The starting design is a helical minibinder of 69 residues that lays its first helix across a bacterial thioesterase domain-containing protein, while its second helix gathers around a target arginine.

Target sequence: MIDKRQLTLLHNFDEAETCFACGQDNPIGLHMTFYTDGQTVYSWPTLPHQLCGWRSILHGGVISTMLDEVMSWTAHHLIRKLILTRSITVDFIHPLQVETKIRAEGWIHQVNSKSLATLKARLVNGAEKICAKATGSFALLTPKVARRLGVIDESLIQNVERFMRAPKPAGWHLPED

Starting binder: SKEFSEEEKEIIKEMVDVLSEMYGKKDGYKRAFEINAKAYGVTDEEMKELLKEILSEEKYQEVMEALNQ

On the binder's first helix, Glu7 and Ile11 meet the target's Lys144, and Glu14 hydrogen-bonds to its Thr142. Binder residues Met15, Val18, Leu19 and Met22 cover a mostly hydrophobic target surface that includes Leu84, Leu141, Val145 and Leu149. From the second helix, Ile35, Asn36, Ala39 and Tyr40 surround the target's Arg148. All structures here, and all verdicts on binding, come from computation rather than experiment.

## Mutant 1

Problem: What do E7W, I11V, E14Q and D17L do to the starting design?

Solution: The mutant ranks far worse and cannot be placed reliably on the target. Binder Glu7 had formed a salt bridge with target Lys144, which tryptophan cannot do. That may contribute, but no single substitution can be blamed.

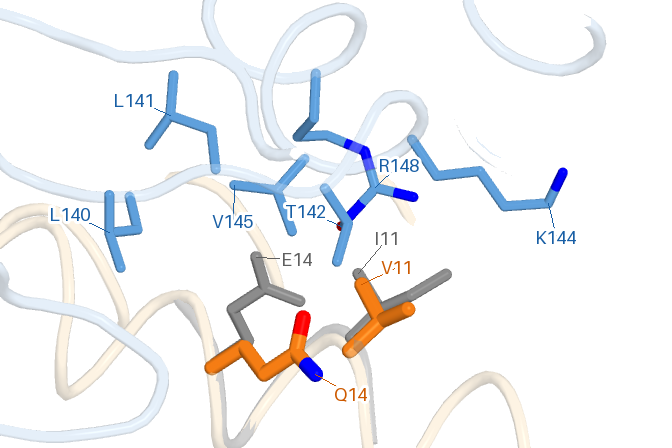
E14Q and I11V laid onto the earlier pose, with old side chains gray, new ones orange, and target residues including Thr142 and Lys144 blue. The close-ups each come from a single predicted structure, whose polar contacts are dashed; the text follows the consensus of the predictions, so the two can differ.

## Mutant 2

Problem: How does the starting design respond to E14D with D17V?

Solution: Predicted binding is greatly reduced, again with no dependable pose. Aspartate keeps the charge of binder Glu14 but is shorter, so it may not reach target Thr142. Binder Asp17 only grazed target Ser115, though its replacement could matter too.

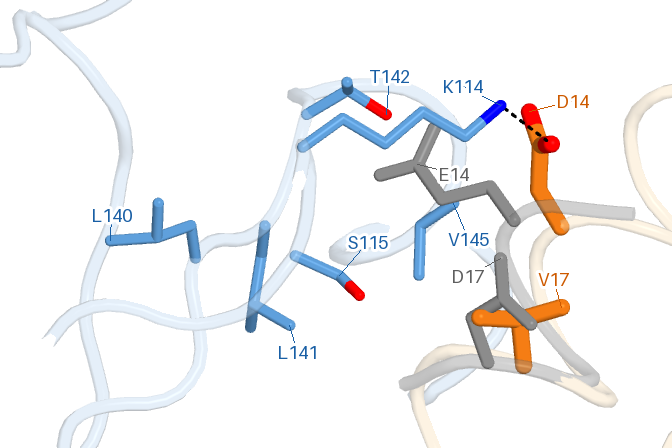
E14D and D17V near target Ser115, Thr142 and Val145.

## Mutant 3

Problem: What happens with M15W alone?

Solution: It ranks far worse, leaving the starting sequence as the working design. Binder Met15 lay against target Val145, Arg148 and Leu149. The mutant has no trustworthy pose, but a rigid indole ring is plausibly too bulky for a space that accepts flexible methionine.

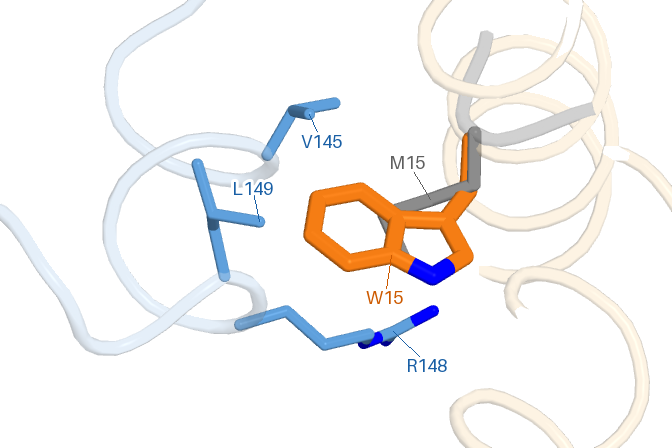
M15W beside target Val145, Arg148 and Leu149.

## Mutant 4

Problem: How do I11V and E21I fare together?

Solution: The pair ranks better and enters the working design. Binder Val11 still rests on target Lys144. Binder Ile21 keeps the backbone hydrogen bond to target Arg86 and the contact with Leu116, and adds packing against Ser115. A hydrophobic side chain may suit the neighboring leucine better than a carboxylate does, although the two substitutions are not separated.

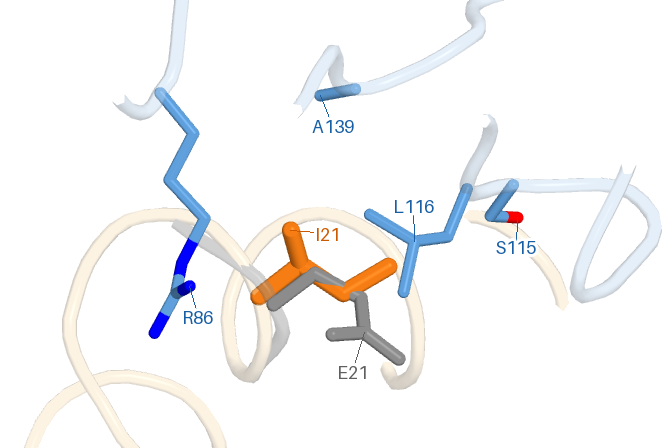
E21I among target Arg86, Ser115 and Leu116.

## Mutant 5

Problem: What follows from I21H, F33Y, N36L and Q61E?

Solution: Predicted binding falls sharply. Binder His21 adds a hydrogen bond to target Ser115, but Leu36 cannot replace the one Asn36 made to target Arg148. Binder Ile35 also loses that arginine, and Glu14 loosens its hold on target Thr142. These losses may outweigh the gain; binder positions 33 and 61 make no lasting target contact either way.

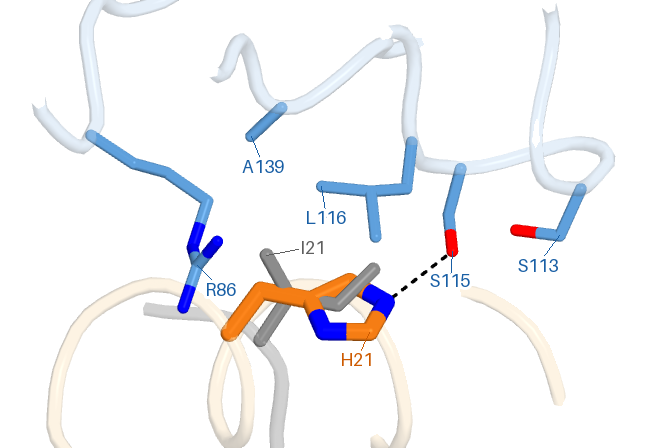
I21H with target Arg86, Ser115 and Leu116.

## Mutant 6

Problem: What is the effect of M22F?

Solution: The mutant ranks worse. Like methionine, binder Phe22 touches target Leu84 and Ala139, and it also reaches Arg86. Elsewhere, binder Ile35 comes away from target Arg148, suggesting that making room for the ring shifts the binder.

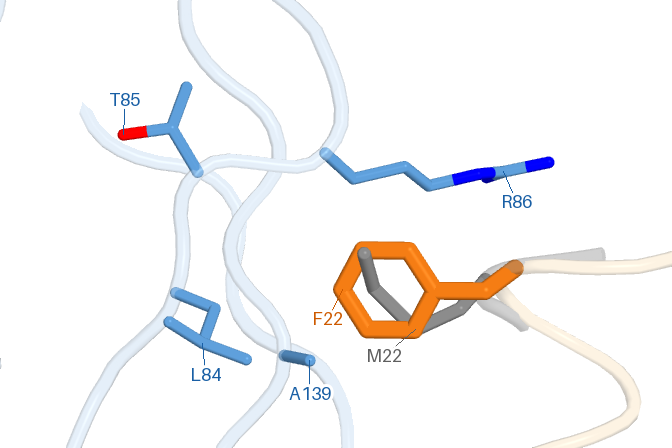
M22F against target Leu84, Arg86 and Ala139.

## Mutant 7

Problem: Where do E14Q, D17Y, N36H and A39I leave the design?

Solution: Predicted binding is reduced. Binder Gln14 lacks glutamate's hydrogen bonds to target Thr142, and Tyr17 gains one to target Arg86 as Ile21 loses its own. Binder His36 and Ile39 still engage target Arg148, while the salt bridge to target Lys144 passes from Glu7 to Glu8. So much rearrangement leaves the cause open.

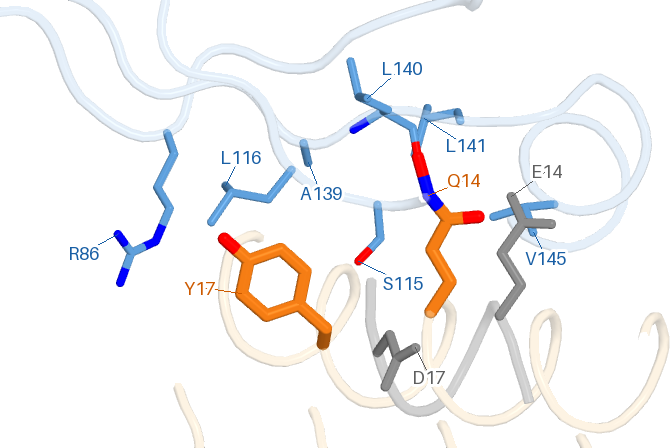
E14Q and D17Y near target Arg86, Ser115 and Val145.

## Mutant 8

Problem: What comes of combining V11I, E14Q, L19F and N36H?

Solution: This combination ranks far worse, with no convincing bound arrangement. Binder Leu19 had rested on target Leu149, where phenylalanine might crowd the interface, and Gln14 may disturb the bonds to target Thr142. Neither idea can be checked without a pose.

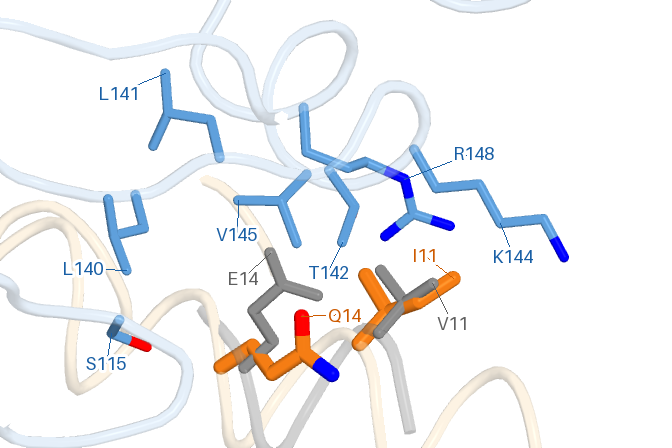
E14Q and V11I alongside target Thr142, Lys144 and Val145.

## Mutant 9

Problem: What does Y40D do on the second helix?

Solution: Predicted binding improves, and the substitution is carried forward. Binder Tyr40 leaned on target Arg148 and hydrogen-bonded to it; Asp40 forms a salt bridge instead. Binder Val11 now reaches the same arginine and Glu10 pairs with target Lys114, while Glu14 loses part of its contact with target Thr142. Better charge pairing is a likely explanation.

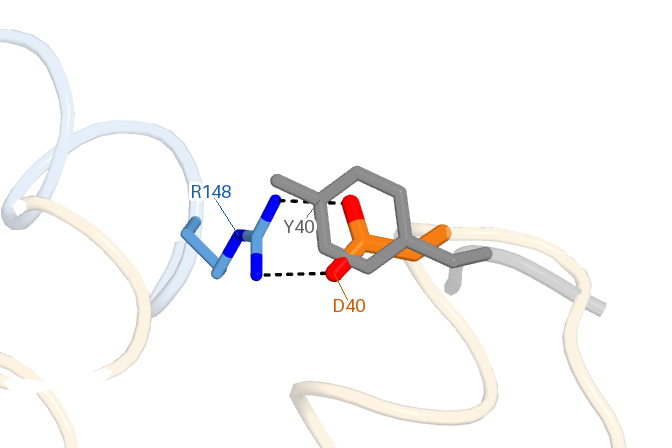
Y40D next to target Arg148.

## Mutant 10

Problem: How does N36S compare with the new working design?

Solution: It ranks worse. Binder Asn36 hydrogen-bonded to target Arg148, whereas serine only brushes it, probably because it is too short. Binder Ile35 also loses the arginine and Glu10 its salt bridge, although Glu14 recovers its fuller contact with target Thr142.

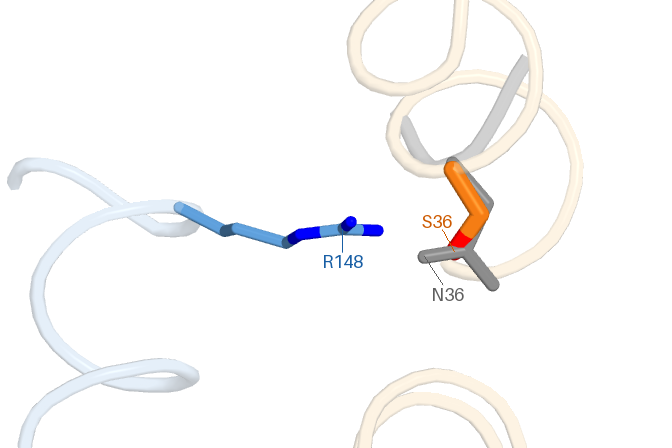
N36S beside target Arg148.

## Mutant 11

Problem: What is the result of M15A?

Solution: Predicted binding is essentially unchanged, and the working design keeps Met15. Alanine hardly reaches target Val145, Arg148 and Leu149, all of which methionine covered. Binder Val18 and Ile35 pick up contact with Leu149, which may compensate.

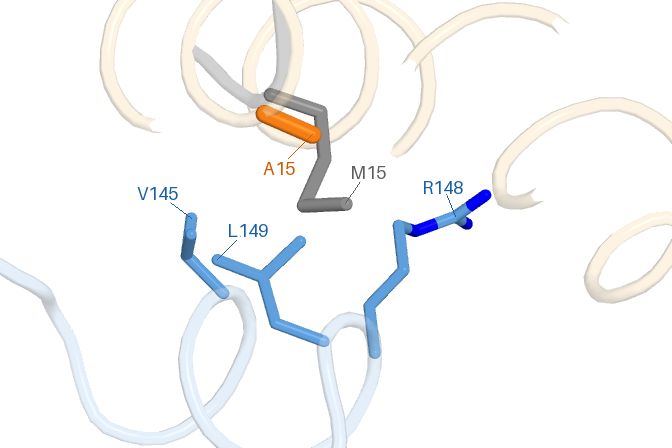
M15A facing target Val145, Arg148 and Leu149.

## Mutant 12

Problem: Where does M22L rank?

Solution: It ranks about level with the working design and is not adopted. Binder Leu22 preserves the packing against target Leu84 and Ala139 but gives up Arg86. Either nonaromatic, hydrophobic side chain seems adequate for this patch.

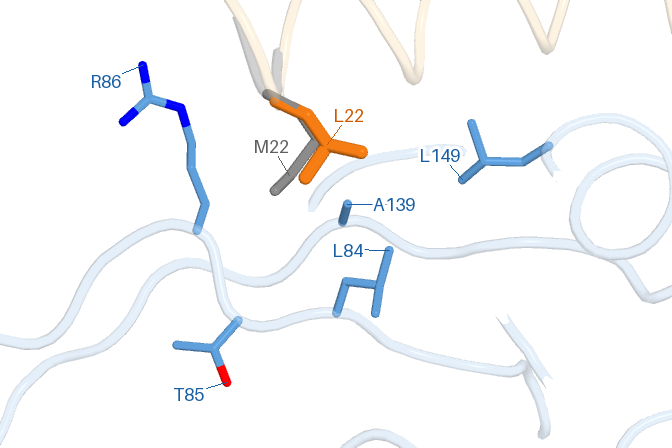
M22L near target Leu84, Arg86 and Ala139.

## Mutant 13

Problem: What does D17I do by itself?

Solution: Predicted binding is greatly reduced. Both side chains merely skim target Ser115, so local contacts do not explain the result. Farther away, binder Glu14 loses a hydrogen bond to target Thr142, Met15 leaves target Val145, and Ile35 leaves target Arg148, hinting at a shifted pose.

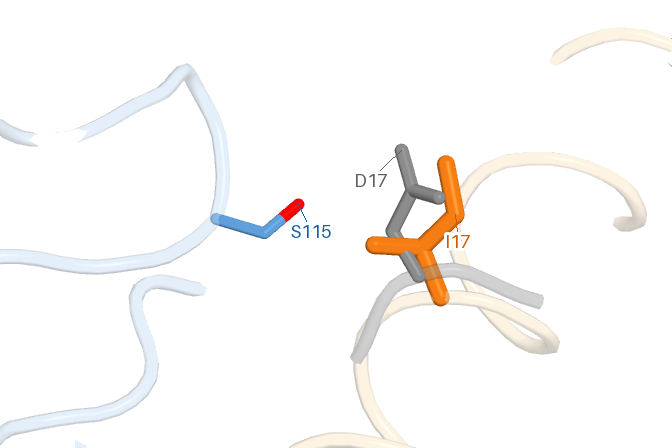
D17I with target Ser115.

## Mutant 14

Problem: How do M15A, L19A, M22L and D40A perform as a group?

Solution: They rank better, and this mutant becomes the working design. Binder Ala15 keeps only target Leu149 of methionine's partners, and Ala19 scarcely reaches that leucine. Binder Leu22 holds target Leu84 and Ala139, Ala40 gives up the salt bridge to target Arg148, and Glu14 loses its hydrogen bond to target Thr142.

In return, binder Glu8 pairs with Arg148, and Val18 gains target Val145 and Leu149. Smaller side chains may let the helix settle closer. M15A and M22L were each neutral alone, so the gain seems to need one of the other substitutions or the combination.

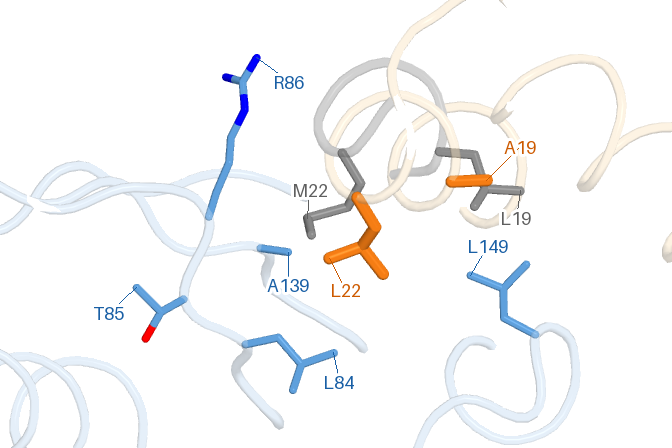
M22L and L19A near target Leu84, Ala139 and Leu149.

## Mutant 15

Problem: What happens when E8R and A15H are added?

Solution: The mutant ranks far worse. Binder Arg8 replaces a salt bridge with a positive charge close to target Arg148, where repulsion is likely. Binder His15 touches that arginine instead of target Leu149, and Ala39 loses its contact with the arginine. Both charge and bulk could contribute.

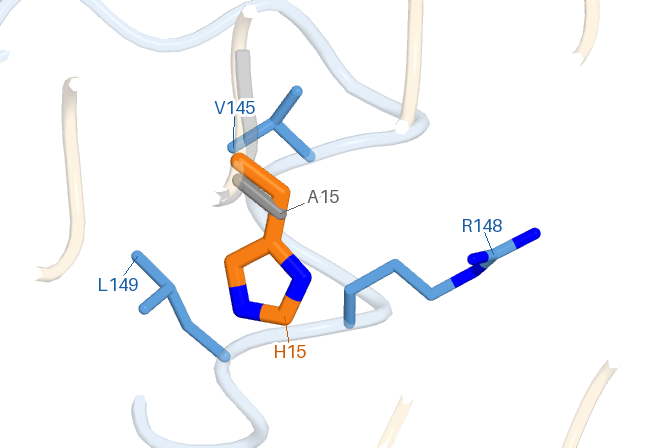
A15H among target Val145, Arg148 and Leu149.

## Mutant 16

Problem: How does the working design take E10Y, A19F, I21Y and I35E?

Solution: Predicted binding drops steeply. Binder Tyr10 trades the salt bridge with target Lys114 for packing, Tyr21 loses target Ala139, and Glu35 largely gives up isoleucine's hold on target Arg148 and Leu149. Binder Phe19 reaches both of those, but Ala15 and Val18 lose Leu149, as though the larger side chains wedge the helix away.

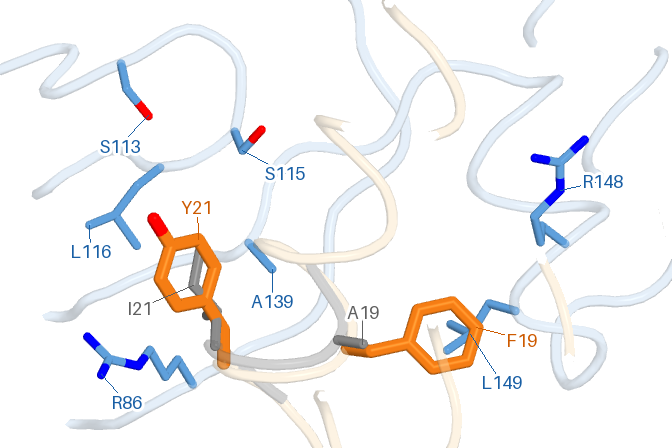
I21Y and A19F with target Arg86, Leu116, Arg148 and Leu149.

## Mutant 17

Problem: What do I12E and I35Y change?

Solution: The pair ranks worse. Binder Glu12 makes a salt bridge to target Arg148, which isoleucine only grazed, but Glu8 loses its own and Val11 comes away. Binder Tyr35 retains contact with target Arg148 and Leu149, and Arg31 bonds to that leucine's backbone. The new interactions appear to displace existing ones.

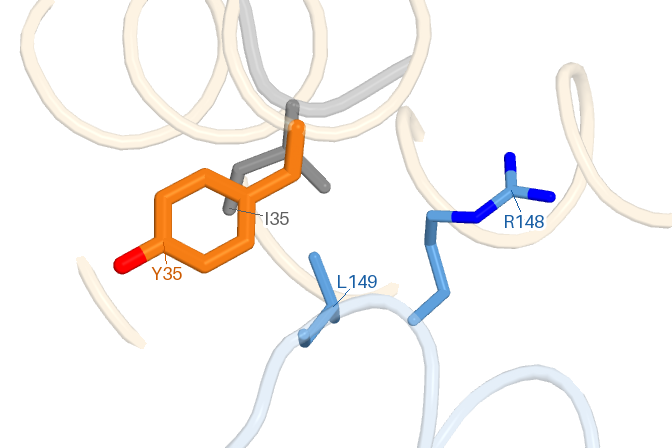
I35Y against target Arg148 and Leu149.

## What this target wants

The best design overall is mutant 14, which carries I11V, M15A, L19A, E21I, M22L and Y40A relative to the start. It ranks far better than the starting design, and its interface is predicted with confidence.

Final binder: SKEFSEEEKEVIKEAVDVASILYGKKDGYKRAFEINAKAAGVTDEEMKELLKEILSEEKYQEVMEALNQ

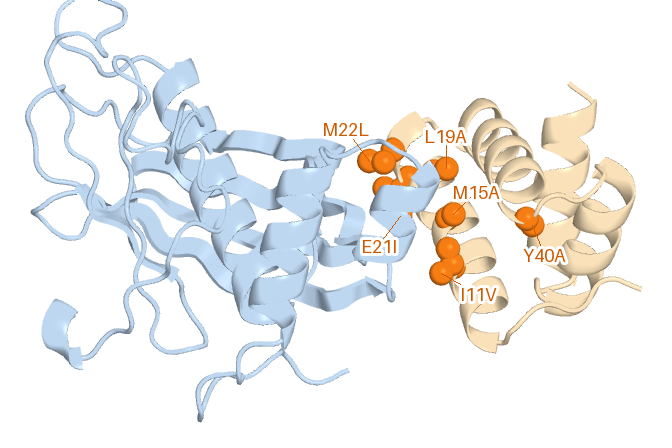
The whole final complex, with the target pale blue, the binder pale orange, and side chains that differ from the start shown as orange spheres.

The predictions favor a compact hydrophobic face on the binder's first helix. Val18 covers target Leu141, Val145 and Leu149, Ile21 lies by target Leu116, and leucine or methionine at 22 meets target Leu84 and Ala139. Alanines at binder positions 15 and 19 work as part of a combination, while every mutant with a ring at 15, 19, 21 or 22 ranks lower, often with other substitutions present.

Around that face, the predictions favor acidic partners for the target's positive charges: binder Glu7 for Lys144, Glu8 for Arg148 and Glu10 for Lys114. Target Arg148 is the hub, also taking a hydrogen bond from binder Asn36 and packing from Val11, Ile35 and Ala39.

On the binder, they argue against shortening Asn36, making Asp17 hydrophobic, or placing a positive charge beside that target arginine. Keeping binder Glu14 also looks prudent, although it is never changed alone and the final design does without its original hydrogen bonds.